Scientist: How does a small protein grip a site made of an exposed strand edge, which offers backbone hydrogen bonds, and the largely hydrophobic helices on either side? The target is an SDR family oxidoreductase from Actinomycetes.

Its sequence is: MTDAAAYTMTKAAVEALSRSLALTVGPRGITVNCVLPGVVDTDMSVGVTGNPAATAAVTGITALGRLGQPDDVADVVTFLTSDQARWITGQALDVTGGMWLGPSR

The starting minibinder is: SVHVHIDLEGLYMVVRFPLSGIYMVIRLQKQPDLSDEEQQEIIEELAEEVKERAEEIEEAIESQ

Computed backbone of the complex, before any changes:
Amino acid sequence: MTDAAAYTMTKAAVEALSRSLALTVGPRGITVNCVLPGVVDTDMSVGVTGNPAATAAVTGITALGRLGQPDDVADVVTFLTSDQARWITGQALDVTGGMWLGPSR
Amino acid sequence: SVHVHIDLEGLYMVVRFPLSGIYMVIRLQKQPDLSDEEQQEIIEELAEEVKERAEEIEEAIESQ
Repeated sequence: MTDAAAYTMTKAAVEALSRSLALTVGPRGITVNCVLPGVVDTDMSVGVTGNPAATAAVTGITALGRLGQPDDVADVVTFLTSDQARWITGQALDVTGGMWLGPSR
Repeated sequence: SVHVHIDLEGLYMVVRFPLSGIYMVIRLQKQPDLSDEEQQEIIEELAEEVKERAEEIEEAIESQ
């Protein structure tokens, strides 16, 4: 498990990819965006959701104060596939409940 | 390791990065000058490039 540095490098890579593809394919009427999910309450996150201390640690650094649910992320992905998102392209959107914004103290 | 989903109700593609859980969402806006077949070809052509780039990113992350 890597820390905030791994997250930062991953985000920078997908921001660059999203931006580059959007510029290339935009004239064809194609939008390109990324969604970076936070900690979501699923079977894959049992190490967090089944551990009260780990859950408290994650929710404590999350501005909205809770774990995500699958639909919190899926609804944003669905929105980006819709015509309503037609003017959004080249973006990398954190869907994390505000997890990586920095320390509150 | 990259999964590509093509949903024909909309002309779009969602690529999920299996290690990071990141989604890349690609949508073709309706083009009145292009046939459905031409629009499908554009999306399919892009799908190959997106899959290749996604693999490169996750391979680089794994090597860290």

Colleague: It has to satisfy both kinds of surface. Here the binder's third strand pairs with the target's strand from Thr31 to Val35, while its side chains and helix lie against the target's helices. All structures and binding outcomes we discuss are computational predictions, and none has been measured.

Scientist: What happens with Val25Gly and Arg27Gln, both in the binder's third strand?

Colleague: That mutant scores below the starting design. Glycine gives up valine's packing on target Leu80 and Thr81, along with the backbone bond to Asn33. Glutamine hydrogen-bonds to target Thr31 but lacks arginine's salt bridge to Asp83. Either loss could be responsible.

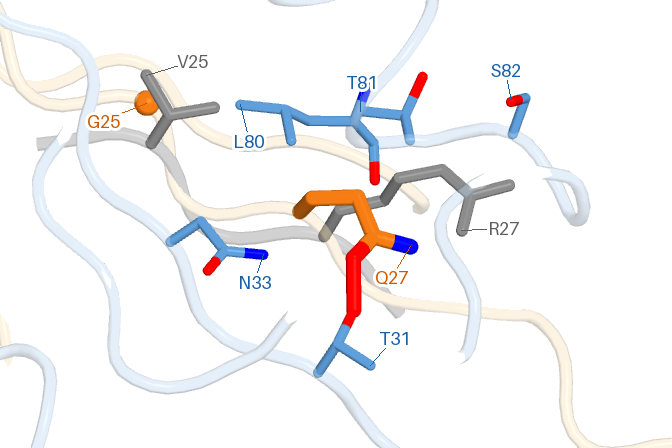
Arg27Gln and Val25Gly near target Thr31, Asn33, Leu80 and Thr81, with the old binder overlaid on the new pose, old side chains gray, new ones orange and target residues blue. Only one of the repeated predictions is pictured each time, with dashes for its possible hydrogen bonds; some don't hold up in repeat predictions, and the text doesn't count them.

Scientist: And Val25Trp, with Gln29Trp in the loop after that strand?

Colleague: The pair is expected to reduce affinity. Trp25 keeps the backbone bond to target Asn33 and reaches Val35 and Val77, but binder Val14 and Tyr23 both lose target Val77, perhaps crowded out by the ring. Trp29 also lacks glutamine's hydrogen bonds to target Gly29 and Arg86.

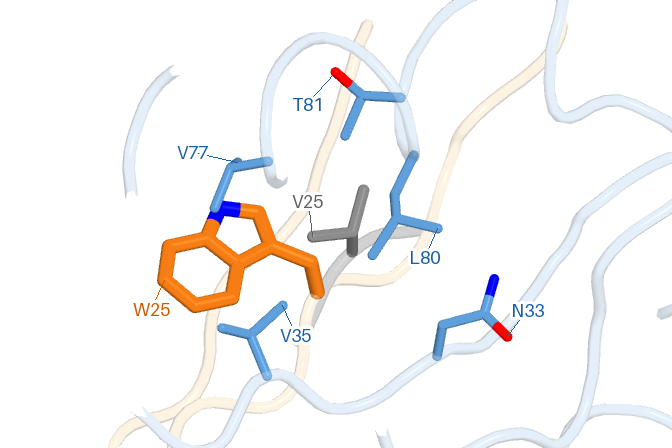
Val25Trp beside target Asn33, Val35, Val77, Leu80 and Thr81.

Scientist: What about Tyr12Ser in the second strand, Ile22Thr in the third, and Gln29Tyr?

Colleague: This mutant is predicted to bind more tightly and becomes the working design. Ser12 still touches target Thr81, and Thr22 still meets target Val14 and Leu36. Tyr29 keeps glutamine's hydrogen bonds, adds one to the backbone of target Ser82, and lies against Asp83 and Arg86. A ring with a polar tip plausibly suits that loop, though the three changes cannot be separated.

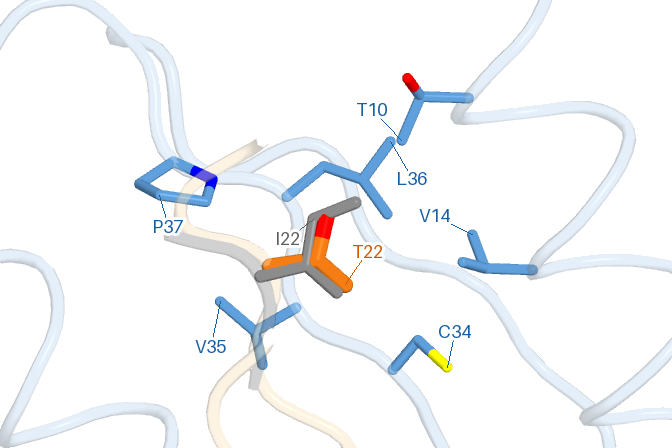
Ile22Thr among target Thr10, Val14, Leu36 and Pro37.

Scientist: How do Tyr23Met, Met24Leu and Val25His fare, side by side in the pairing strand?

Colleague: They score far below the working design. The backbone pairing survives, but Met23 loses tyrosine's contacts with target Val73 and Val77, and Leu24 falls short of target Leu21. His25 leaves target Leu80 and puts a polar ring against Val77. Poorer hydrophobic packing on both faces of the strand is a likely cause.

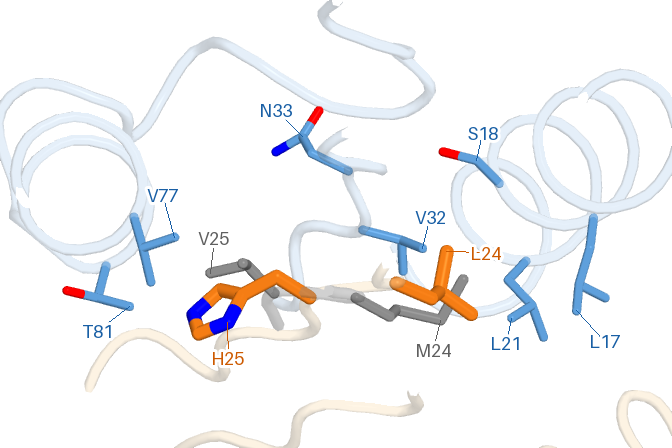
Met24Leu and Val25His with target Leu17, Leu21, Val32, Asn33 and Val77.

Scientist: Suppose we take Ser20Pro, in the turn before that strand, with Ile57Gln in the helix.

Colleague: These are predicted to be very harmful. Ser20 originally rests on target Thr10, and Ile57 on Ala13 and Leu17. The mutant yields no reliable bound arrangement, so its contacts are unknown. Proline might distort the turn, or glutamine might suit the hydrophobic patch poorly.

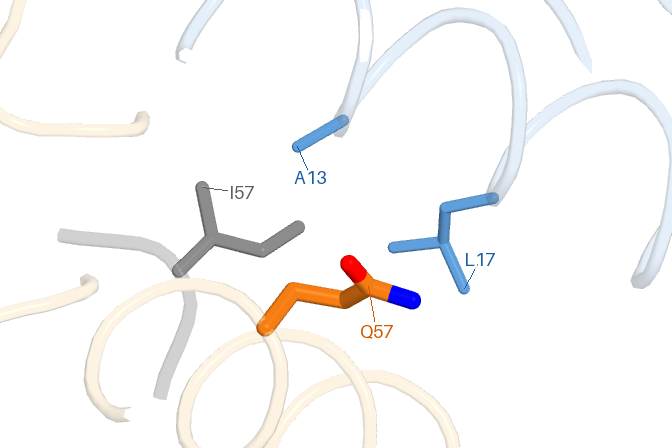
Ile57Gln with target Ala13 and Leu17.

Scientist: What do Met24Gln and the helix change Ile42Ala do?

Colleague: Much weaker binding is predicted. Met24 nestles among target Leu17, Ser18, Leu21, Val32 and Cys34. Glutamine hydrogen-bonds to Ser18 but loses Leu21 and Cys34, probably a poor trade in so greasy a pocket. Binder position 42 only grazes the target either way, although alanine could affect the binder's own packing.

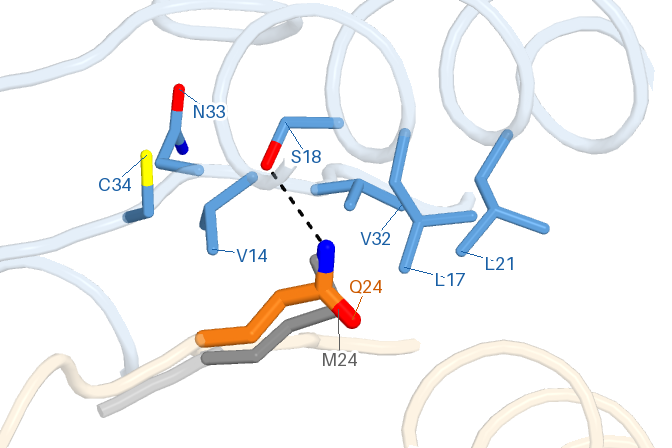
Met24Gln among target Leu17, Ser18, Leu21, Val32 and Cys34.

Scientist: And Ser20His by itself?

Colleague: It is expected to reduce affinity sharply. Histidine touches target Thr10 just as serine does, but binder Phe17 loses target Val14 and binder Thr22 loses target Leu36. The larger side chain may shift the turn and pull its neighbors away.

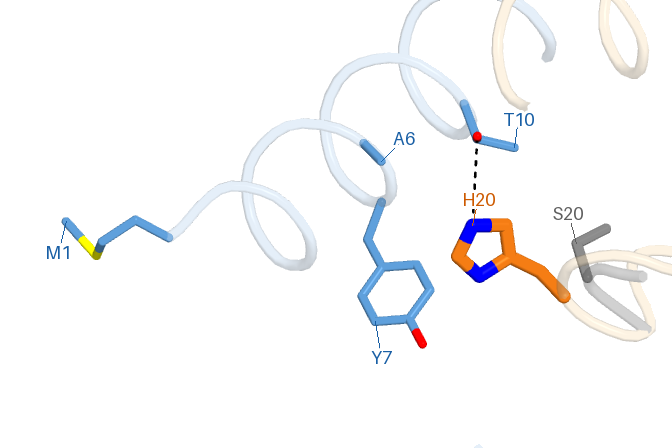
Ser20His near target Met1, Ala6, Tyr7 and Thr10.

Scientist: Where do Val14Ala, in the binder's second strand, and Arg27Met land?

Colleague: They score well below the working design, a large drop. Alanine no longer reaches target Val77, and binder Tyr23 loses that contact too. Met27 keeps the backbone pairing with target Thr31 and the packing on Thr81, but has no charge to offer Asp83. Lost packing and lost charge could both contribute.

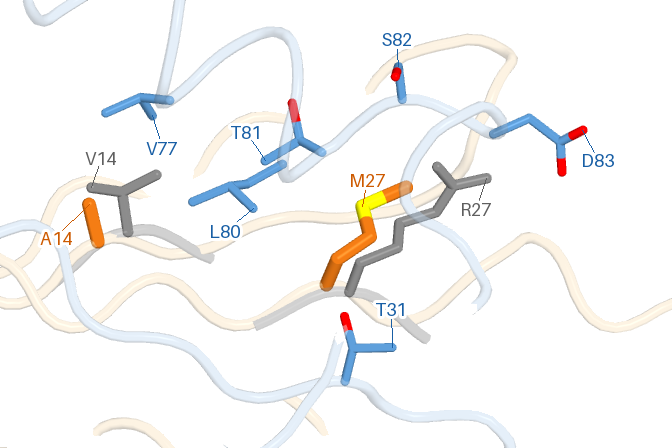
Arg27Met and Val14Ala near target Thr31, Val77, Thr81 and Asp83.

Scientist: What about Gln31Leu in the binder's loop and Arg53Val in its helix?

Colleague: The combination is predicted to be harmful. Leu31, like glutamine, only brushes target Arg28 and Gly29, and Val53 retains arginine's contact with target Leu17. Binder Met24 slips off target Ser18, but otherwise the contacts explain little.

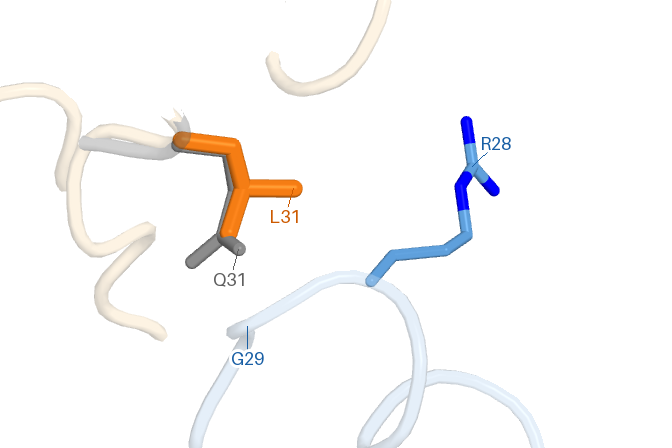
Gln31Leu beside target Arg28 and Gly29.

Scientist: How does Arg27Lys do alone?

Colleague: It is expected to enhance affinity, and it joins the working design. Lysine keeps the backbone pairing with target Thr31 and the packing on Thr81, yet loses arginine's salt bridge to Asp83 and its hydrogen bond to the Thr81 backbone. The contacts do not account for the gain, but they suggest that the salt bridge is dispensable.

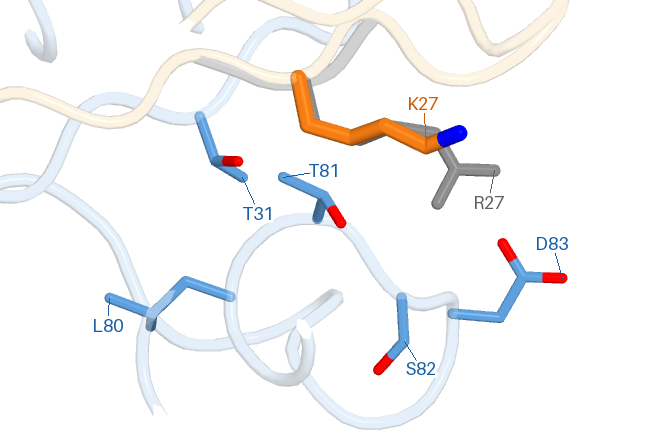
Arg27Lys with target Thr31, Thr81, Ser82 and Asp83.

Scientist: And Leu28Lys, at the end of the pairing strand, with Lys30Pro in the loop beyond?

Colleague: This mutant scores above the working design, so both changes carry forward. Lys28 preserves leucine's packing on target Ile30 and adds a hydrogen bond to the backbone of target Arg28, which suits a hydrocarbon stem with a polar tip. Binder position 30 has no lasting target contact before or after, though proline may stiffen the loop. Either change could be helping.

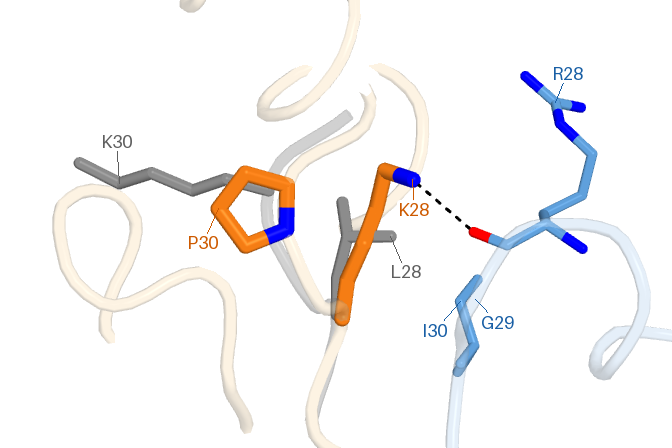
Leu28Lys and Lys30Pro near target Arg28, Gly29 and Ile30.

Scientist: What comes of Tyr23Phe, Lys27Arg and Tyr29Arg?

Colleague: Together they are predicted to be harmless but no better, so the working design stands. Phe23 keeps target Val73 and gains Val77, and Arg27 restores the salt bridge to target Asp83. However, Arg29 loses tyrosine's contacts with target Ser82, Asp83 and Arg86, and binder Lys28 loses its hydrogen bond. Gains and losses may cancel.

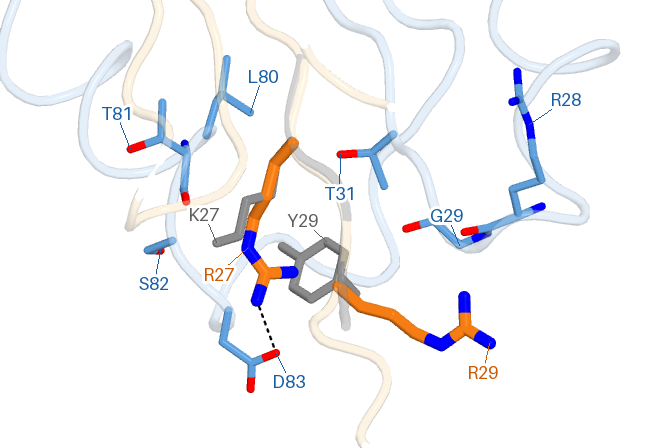
Lys27Arg and Tyr29Arg near target Gly29, Thr31, Thr81, Ser82 and Asp83.

Scientist: Consider Gly21Leu, at the start of the third strand, with Gln31Ile.

Colleague: That mutant is predicted to bind more weakly. Leu21, like glycine, hardly meets target Pro37, while Ile31 loses glutamine's faint contact with target Arg28. The added hydrophobic bulk finds nothing to cover, and binder Val14 comes off target Val77. Glycine may help shape the adjoining turn, but that is an inference.

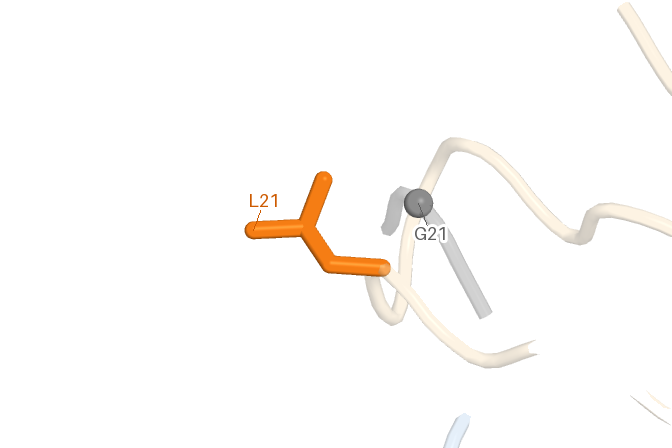
Gly21Leu, with no target residue close enough to be drawn.

Scientist: What about Ile26Leu and Lys27Glu, in the pairing strand?

Colleague: A large reduction in affinity is expected. Leu26 keeps isoleucine's contact with target Val32 and adds Ile30, while Glu27 retains lysine's contacts with target Thr31 and Thr81. The contacts therefore show no loss. Repulsion between glutamate and the nearby target Asp83 is plausible, although leucine may also suit a strand less well than isoleucine.

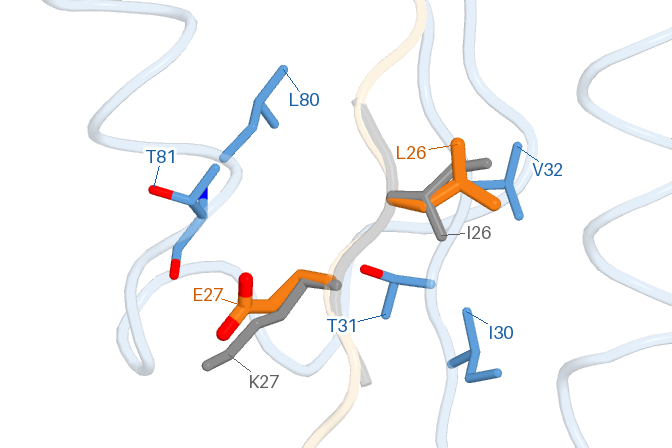
Lys27Glu and Ile26Leu with target Ile30, Thr31, Val32 and Thr81.

Scientist: And Ser12Ala and Phe17Tyr in the second strand, plus Ile61Lys in the helix?

Colleague: The trio scores below the working design. Ala12 and Tyr17 keep the existing contacts with target Thr81 and Val14, respectively. Lys61 moves from isoleucine's place on target Thr10 to Ala6, and binder Gln64 loses target Met9. The end of the helix may sit less snugly, though lysine is not tested alone.

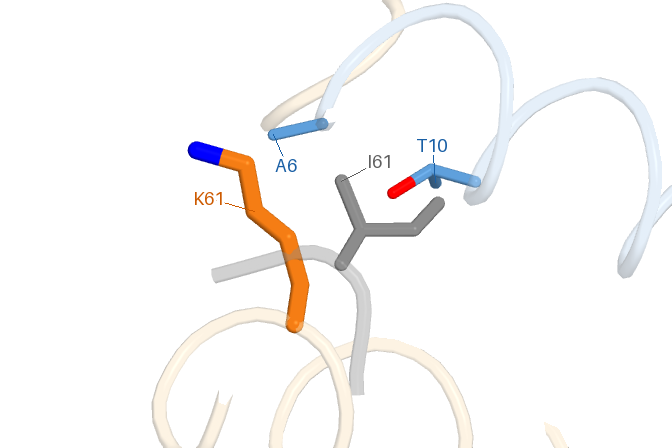
Ile61Lys near target Ala6 and Thr10.

Scientist: How do Ser12Pro and Met24Ala fare?

Colleague: They are predicted to be harmful. Pro12 still touches target Thr81, but Ala24 vacates the pocket formed by target Leu17, Leu21, Val32 and Cys34. Binder Ser20, Thr22 and Val25 also lose packing. Binder Lys27 gains a salt bridge to target Asp83, which apparently cannot compensate.

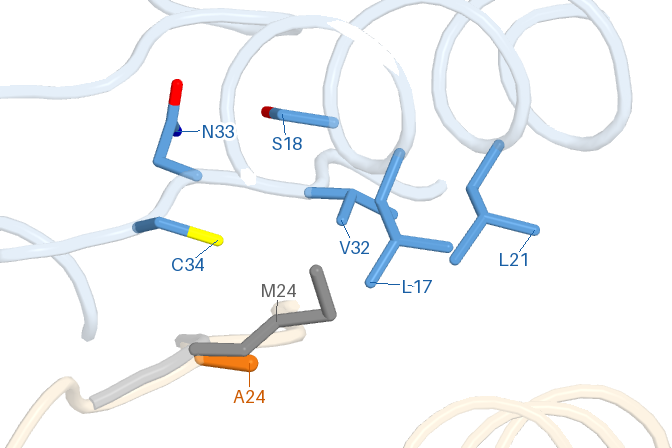
Met24Ala among target Leu17, Leu21, Val32 and Cys34.

Scientist: What does Val14Lys do on the binder's second strand?

Colleague: It scores about level with the working design and is not kept. Lysine packs on target Val77 as valine does, presumably through its hydrocarbon stem, although binder Thr22 loses target Val14. Reaching Val77 may matter more here than having a wholly nonpolar side chain.

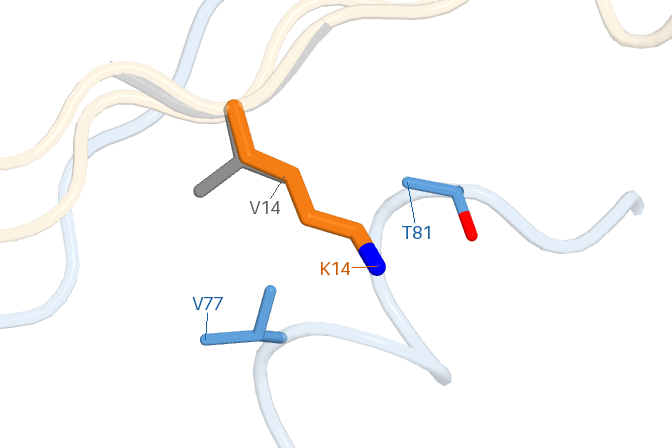
Val14Lys beside target Val77 and Thr81.

Scientist: Which design comes out best overall?

Colleague: The one carrying Tyr12Ser, Ile22Thr, Gln29Tyr, Arg27Lys, Leu28Lys and Lys30Pro. It scores far above the start, and its interface is predicted with confidence.

Its sequence is: SVHVHIDLEGLSMVVRFPLSGTYMVIKKYPQPDLSDEEQQEIIEELAEEVKERAEEIEEAIESQ

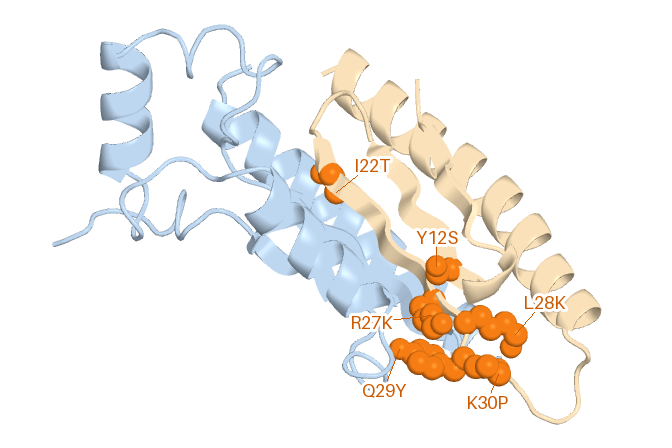
The whole final complex, with the target pale blue, the binder pale orange and side chains that differ from the start shown as orange spheres.

Scientist: So what does this target want from a binder?

Colleague: The predictions favor a paired strand with well-fitted hydrophobic side chains on both faces. Binder positions 23, 25, 27 and 29 make backbone bonds to target Val35, Asn33, Thr31 and Gly29. On one face they favor methionine at 24, filling the pocket by target Leu17 and Leu21, and isoleucine at 26 on Val32. On the other they favor an aromatic ring at 23 against target Val73, a compact valine at 25 by Val77 and Leu80, and enough side chain at 14 to reach Val77.

Toward the target's loops, the predictions favor long side chains with polar tips: lysine at binder positions 27 and 28, and tyrosine at 29. They also favor keeping a small serine at 20, and the helix's Ile57 and Ile61 against target Ala13, Leu17 and Thr10.

They argue against bulk or proline at binder position 20, a small or polar residue at 24, glycine or rings at 25, and negative charge at 27. Most of these preferences come from combined changes, so they are less certain than those for serine over histidine at 20 and lysine over arginine at 27, which are each tested alone.